Designing a helical binder for a YbaK-associated domain

A binder at this site has to pair with scattered charges while covering exposed tyrosines and small nonpolar patches, and every polar group it buries must give up contact with water. The target is a YbaK/aminoacyl-tRNA synthetase-associated domain-containing protein from the Parcubacteria group. All structures and binding effects described here are computed, and none comes from experiment.

Target sequence: MATPKQVTSYLQKLKIKYTPIVHKTVYTAYDAAATMKAKLHEIPKVLHVLADKKRHIIVIVPASYQVDFQKLKKALNAKKVELANEKMMRKVFKMKKGALTAFGGLYKDTEVLVDKAFARAKKVIAGAGTYTDSLEMKTKDFLKATGGKMGVYGKKR

Starting binder, 67 residues: YREFYKGLSPEDQEKFIRMIEALRRFYEQNGGNLNPEQLKILLEDFFDQDPKYEKIYIRFLKFLKKQ

Co-folded model of the target and the binder:
Amino acid sequence: MATPKQVTSYLQKLKIKYTPIVHKTVYTAYDAAATMKAKLHEIPKVLHVLADKKRHIIVIVPASYQVDFQKLKKALNAKKVELANEKMMRKVFKMKKGALTAFGGLYKDTEVLVDKAFARAKKVIAGAGTYTDSLEMKTKDFLKATGGKMGVYGKKR
Amino acid sequence: YREFYKGLSPEDQEKFIRMIEALRRFYEQNGGNLNPEQLKILLEDFFDQDPKYEKIYIRFLKFLKKQ
């Protein structure tokens, strides 16, 4: 039970208030929502996307949404956008264990895109980089923590 | 599915087990009912993490068809 120090230090630097939640192991946003009895639109889904073989993008949509790769191509002005694999994610973001977070300031040389659909949620329950720890925060604080450019990147599922 | 599991690389074995555990939990939470729309959401959440998840899933379905 512990939010990683890198995450707590980052959020404290930004003066973001959050409530830690410890839960059973979950690997998906669907199970995170079910386990914490939260709505899908309150849970971020975080994708690592590669644009034009060189640009590493973190795309954040509510779990009630699916990322739309055509919208990403247009937003990024890219010729090719594809889902990165886990091996690449761990190499690029220097991660041995855990899950990619929505907190874009933790990652170097990374573009961050966050779907504006989050604005409808009053709170967000975001993964803390482990499979057992999440952080509840106000939506505006979550959006600040992502450091991402707001836009339309997904479609409701 | 034990025979299918043994045919996977260690990395793919880990991914397969994550999906099977999530599917089992999904089945139990829904009283033995498999709502197709919610099942699709669960699977897509895996597929969005690494293209390998979908490849493993499709291979598993083909394996089951041969049984």
């Amino acid at each position: 039970m512990a939010t990683p120090k890198q995450v707590t230090s980052y959020l404290q630097k930004l003066k973001i208030k959050y409530t830690p939640i410890v839960h059973k192991t979950v690997y998906t946003a669907y199970d995170a929502a079910a386990t914490m009895k939260a709505k899908l639109h309150e849970i971020p889904k975080v994708l690592h996307v590669l644009a034009d073989k060189k640009r590493h993008i973190i795309v954040i949509v509510p779990a009630s949404y699916q990322v739309d790769f055509q919208k990403l191509k247009k937003a990024l002005n890219a010729k090719k956008v594809e889902l990165a694999n886990e091996k690449m994610m761990r190499k690029v973001f220097k991660m041995k264990k855990g899950a990619l977070t929505a907190f874009g300031g933790l990652y170097k040389d990374t573009e961050v895109l966050v779907d504006k659909a989050f604005a409808r949620a009053k709170k967000v329950i975001a993964g803390a980089g482990t499979y057992t720890d999440s952080l509840e925060m106000k939506t505006k604080d979550f959006l600040k923590a992502t450091g991402g450019k707001m836009g339309v990147y997904g479609k409701k599922r | 599915y034990r025979e299918f599991y043994k045919g996977l690389s260690p990395e793919d074995q880990e991914k397969f087990i994550r999906m099977i555990e999530a599917l089992r939990r999904f089945y139990e939470q829904n009283g033995g009912n498999l709502n197709p729309e919610q099942l699709k959401i669960l699977l897509e959440d895996f597929f969005d993490q690494d293209p390998k998840y979908e490849k493993i899933y499709i291979r598993f379905l083909k394996f089951l068809k041969k049984q």

The binder's second helix runs past target Lys24, Tyr27 and Tyr30. Its third helix meets the same tyrosines and presents Glu44, Asp45 and Asp48 to target Lys45 and Arg157, while the start of its fourth lies against target Leu83 and Asn85. Every substitution is in the binder, and each variant is compared with the baseline, the best design so far.

With glutamine in place of Asp48, predicted affinity falls. In the third helix, the aspartate forms a salt bridge with target Lys45 and a hydrogen bond with target Gln66. Glutamine still touches target Leu47 and hydrogen-bonds to the lysine, but loses the charge pairing and the Gln66 bond. Binder Ile41 also loses its backbone hydrogen bond to target Arg157. A neutral amide seems a poor replacement for a carboxylate here, and Asp48 stays.

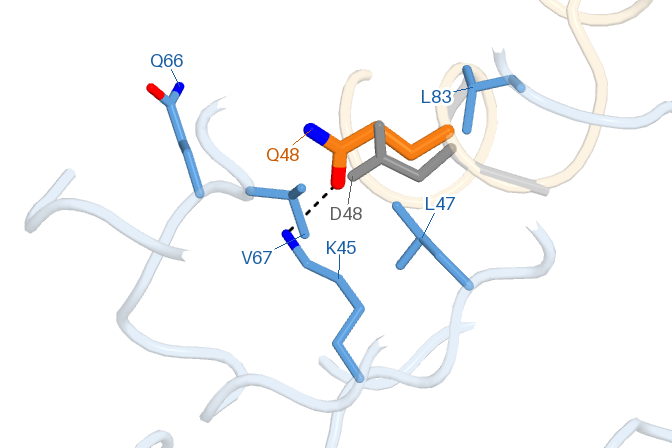
Glutamine in place of Asp48 near target Lys45, Leu47 and Gln66, with the old side chain gray, the new one orange and target residues blue. Only one of the repeated predictions is pictured each time, with dashes for its possible hydrogen bonds; the discussion ignores those that don't recur across predictions.

Lysine in place of Arg18, together with methionine in place of Pro51, leaves predicted affinity about level. Lys18, in the second helix, keeps the contact with target Tyr27 and hydrogen-bonds to target Tyr131, but sits near the like charge of target Arg90. Met51 only grazes target Leu83, whereas proline rests against both Leu83 and Asn85. Gains and losses may cancel, and neither substitution is kept.

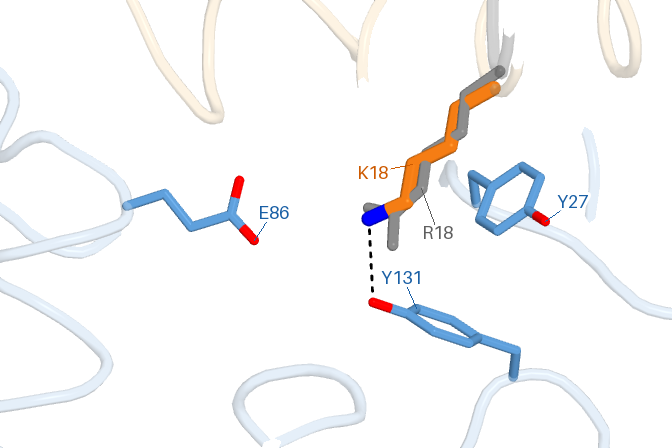
Lysine in place of Arg18, with target Tyr27, Glu86 and Tyr131.

Leucine in place of both Gln29 and Ile41 is expected to enhance affinity. Gln29, in the second helix, hardly reaches the target, while leucine settles against target Ala34 and Thr35, whose methyl groups suit a nonpolar neighbor. Leu41 repeats the isoleucine's contacts with target Tyr30 and Arg157. Elsewhere, binder Arg18 gains a salt bridge to target Glu86, and binder Gln38 loses its hydrogen bond to Tyr30. The new packing at position 29 is a plausible cause, but neither leucine is tested alone. Both enter the baseline.

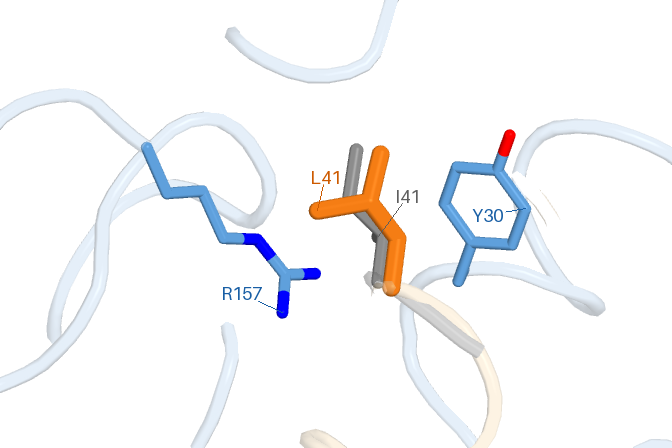
Leucine in place of Ile41, with target Tyr30 and Arg157.

Serine in place of Lys52 makes no appreciable difference to predicted affinity. Neither side chain makes lasting contact with the target from this fourth-helix position. The salt bridge between binder Lys15 and target Glu86 disappears at no evident cost, and the baseline stands.

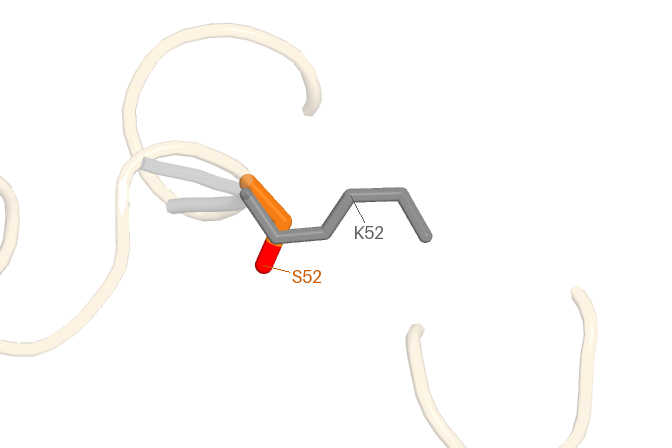
Serine in place of Lys52, with no target residue close enough to draw.

Predicted affinity holds steady with isoleucine in place of Gln49 and alanine in place of Arg59. Position 49, late in the third helix, trades a hydrogen bond to the backbone of target Tyr27 for packing against target Glu86, apparently an even exchange. Position 59 stays clear of the target with either residue. The pair is not adopted.

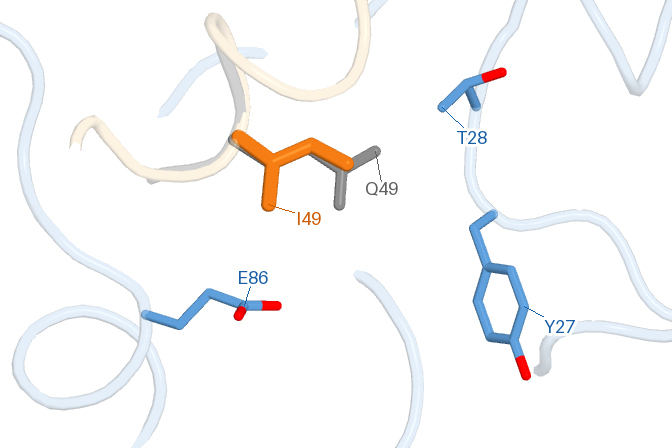
Isoleucine in place of Gln49, with target Tyr27, Thr28 and Glu86.

Lysine in place of Gln38 is expected to leave affinity much as it is. Its long chain lies against target Tyr30, which the third-helix glutamine only brushes. However, binder Phe26, Leu29 and Leu42 lose contact with target Ala34, Thr35 and Asp31 respectively, perhaps offsetting the gain. Gln38 remains.

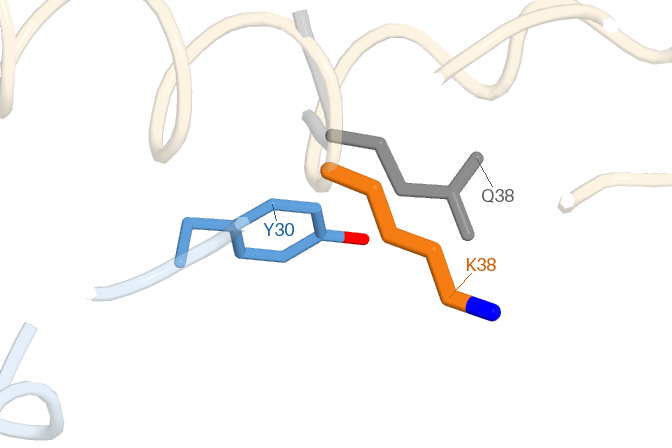
Lysine in place of Gln38, beside target Tyr30.

With methionine in place of Arg18 and lysine in place of Glu21, predicted affinity is essentially unchanged. Methionine preserves the packing against target Tyr27, giving up the arginine's salt bridge to Glu86 and hydrogen bond to Tyr131 but also its unfavorable proximity to Arg90. Nearby in the second helix, Lys21 loses the glutamate's hydrogen bond to Tyr27. These exposed polar contacts may be worth little overall. The baseline is retained.

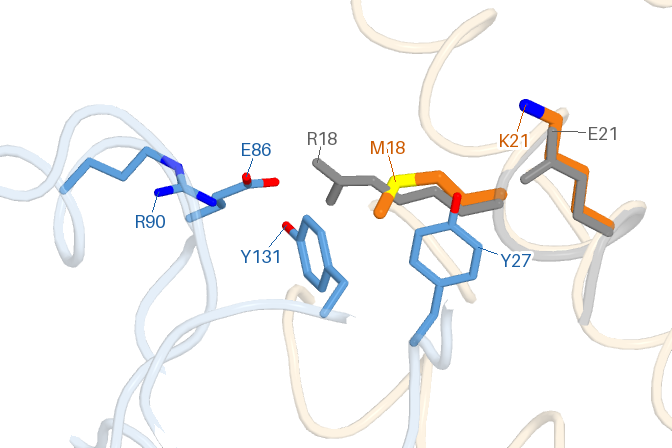
Methionine in place of Arg18 and lysine in place of Glu21, with target Tyr27, Glu86, Arg90 and Tyr131.

Predicted affinity falls sharply with serine in place of Arg18 and tryptophan in place of Leu29. Serine still touches target Tyr27 but loses the polar links to Glu86 and Tyr131, while tryptophan meets target Ala34 and Thr35 as leucine does. The variant with Met18 lacks those links too, so the contacts alone do not explain the drop. Serine may cover too little of the tyrosine, or tryptophan may be too bulky. Both are discarded.

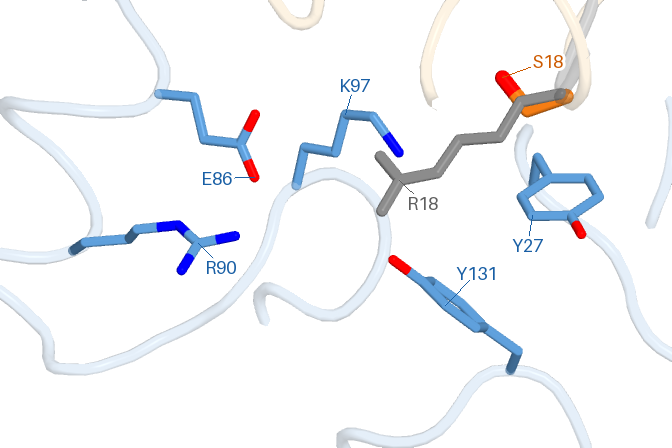
Serine in place of Arg18, with target Tyr27, Glu86, Arg90 and Tyr131.

Aspartate in place of Phe26 has little effect on predicted affinity. The phenyl ring, in the second helix, lies against target Tyr30 and Ala34, whereas aspartate hydrogen-bonds to Tyr30. The tyrosine offers both a nonpolar face and a hydroxyl, which may be why such different partners fare alike. The substitution is not carried forward.

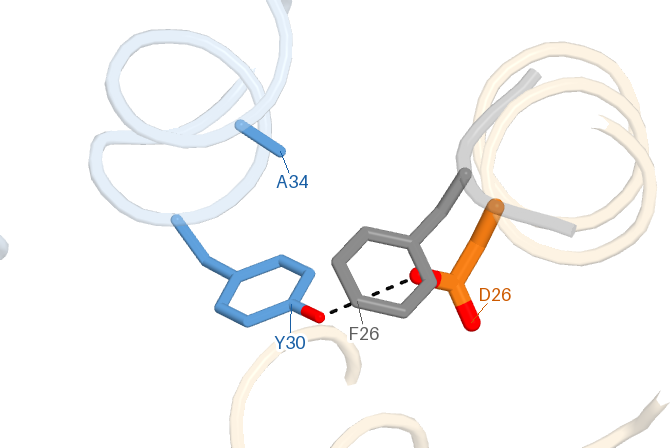
Aspartate in place of Phe26, with target Tyr30 and Ala34.

Predicted affinity rises with leucine in place of Phe26. Leucine keeps the contact with target Tyr30 and gives up the one with Ala34. Binder Gln38 now also rests on Tyr30, and binder Arg25 moves against target Lys24, losing its hydrogen bond to the backbone of target Thr25. Similar packing by Gln38 and Arg25 accompanies Asp26, so it cannot explain the gain alone. Leucine may fit the tyrosine better than a rigid ring while being cheaper to bury than a charge. Leu26 joins the baseline.

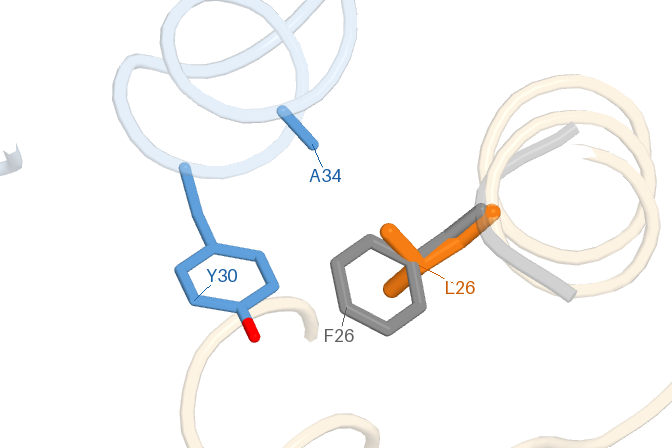
Leucine in place of Phe26, with target Tyr30 and Ala34.

Glutamine in place of Arg25, combined with aspartate in place of Glu44, barely alters predicted affinity. Gln25 removes a positive charge beside target Lys24 and hydrogen-bonds to the backbone of target Thr25. The shorter Asp44 loses the glutamate's salt bridge to target Arg157. One effect may mask the other, and neither substitution is kept.

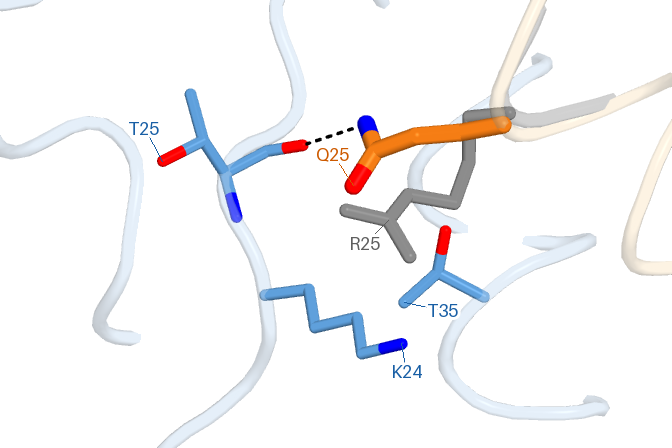
Glutamine in place of Arg25, with target Lys24, Thr25 and Thr35.

Valine in place of Arg18 and glutamine in place of Phe46 are together expected to reduce affinity greatly. No reliable bound arrangement emerges, so the new contacts are unknown. In the baseline, both residues lie against target Tyr27, and Phe46 also meets Thr28 from the third helix. Losing cover on this patch is a possible cause, as is valine's weak preference for helices. The baseline stays.

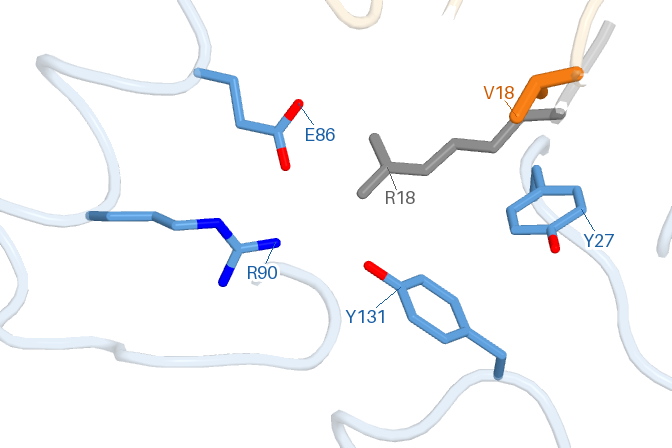
Valine in place of Arg18, with target Tyr27, Glu86, Arg90 and Tyr131.

With lysine in place of both Gln38 and Tyr53, predicted affinity falls steeply. The binder cannot be placed with confidence. In the baseline, Gln38 rests on target Tyr30, while Tyr53, in the fourth helix, only skims target Glu86. Lys38 alone is tolerated in the earlier baseline, so suspicion falls on Lys53 or the combination. The tyrosine might support the binder's own fold. Neither lysine is retained.

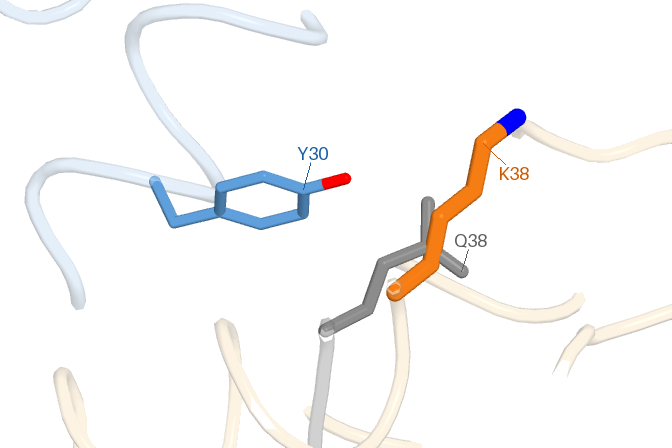
Lysine in place of Gln38, near target Tyr30.

A large fall in predicted affinity follows serine in place of Asp45 and lysine in place of Pro51. Asp45, in the third helix, pairs with target Lys45 and Arg157 and hydrogen-bonds to the backbone of target Ala29 and Tyr30. In the variant the binder shifts: Ser45 touches target Pro20 instead, Lys51 lacks the proline's contacts with target Leu83 and Asn85, and binder Leu26 and Leu29 leave their partners. Losing the aspartate's network is the likelier cause, since the variant with Met51 is tolerated, but the two effects are not separated. Both substitutions are dropped.

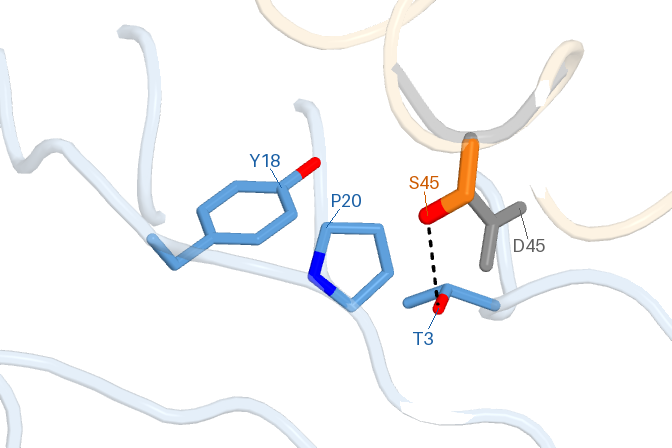
Serine in place of Asp45, with the old binder laid onto the new pose and target Thr3, Tyr18 and Pro20 drawn.

Alanine in place of Glu28, along with serine in place of Lys52, leaves predicted affinity about the same. Neither position, in the second and fourth helices respectively, contacts the target consistently before or after. Binder Lys15 again loses its salt bridge to target Glu86, while binder Arg18 gains a hydrogen bond to target Tyr131. The baseline is unchanged.

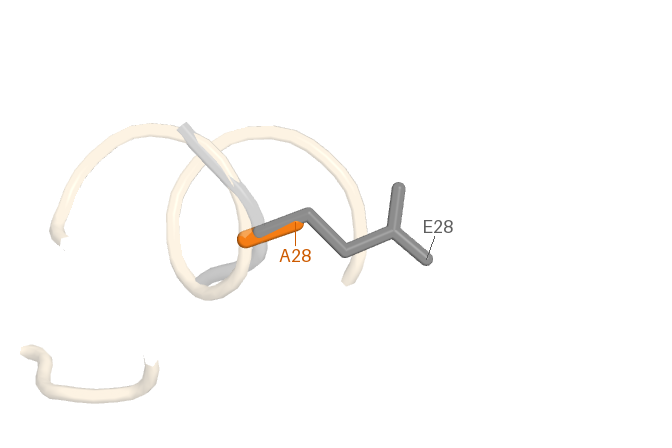
Alanine in place of Glu28, with no target residue near enough to show.

Phenylalanine in place of Leu41 is expected to have little effect on affinity. It lies against target Tyr30 and Arg157 as leucine does and adds a backbone hydrogen bond to Arg157, while binder Asp45 and Asp48 lose some packing against target Lys45. The larger ring seems to fit without net benefit, so Leu41 stays.

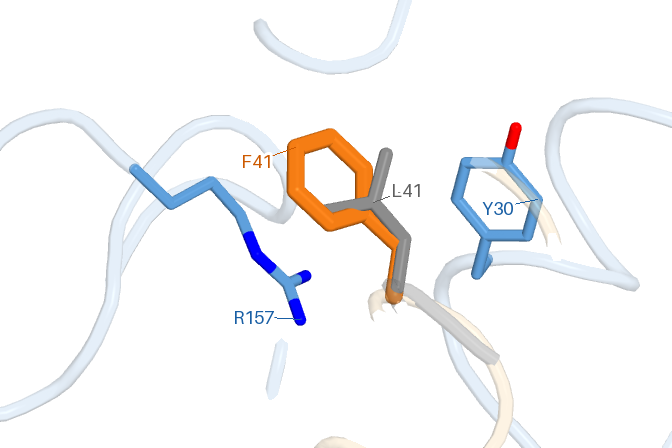
Phenylalanine in place of Leu41, with target Tyr30 and Arg157.

The best design carries leucine in place of Phe26, Gln29 and Ile41. Its predicted affinity is far above that of the starting binder, and its interface is modelled with confidence.

Final binder: YREFYKGLSPEDQEKFIRMIEALRRLYELNGGNLNPEQLKLLLEDFFDQDPKYEKIYIRFLKFLKKQ

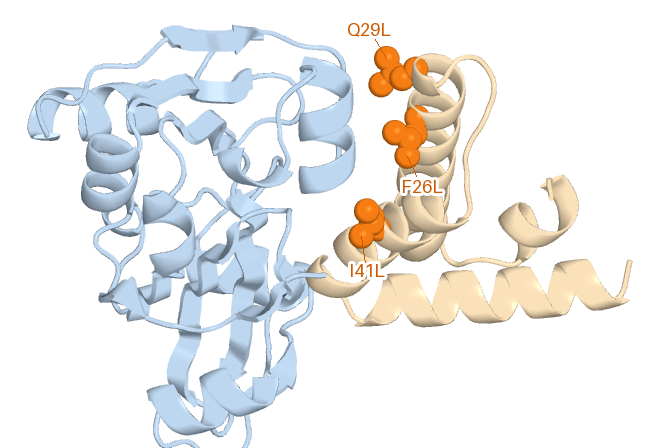
The final complex, with the target pale blue, the binder pale orange and side chains that differ from the start shown as orange spheres.

The predictions favor a binder that combines acidic anchors with nonpolar cover for the target's tyrosines. Binder Asp48 should keep its charge beside target Lys45, and Asp45 appears central, pairing with target Lys45 and Arg157 and with the backbone at Ala29 and Tyr30. Leucines at binder positions 26, 41 and 42 surround target Tyr30, and Leu29 reaches target Ala34. Against target Tyr27, the predictions favor keeping Phe46 and a long side chain at position 18, where arginine, lysine and methionine all appear acceptable. Binder positions 28, 52 and 59 seem to offer little.

Removing the charge at position 48 is the clearest thing to avoid. The largest predicted losses come from pairs, so blame within each is uncertain: Ser18 with Trp29, Val18 with Gln46, Lys38 with Lys53, and Ser45 with Lys51.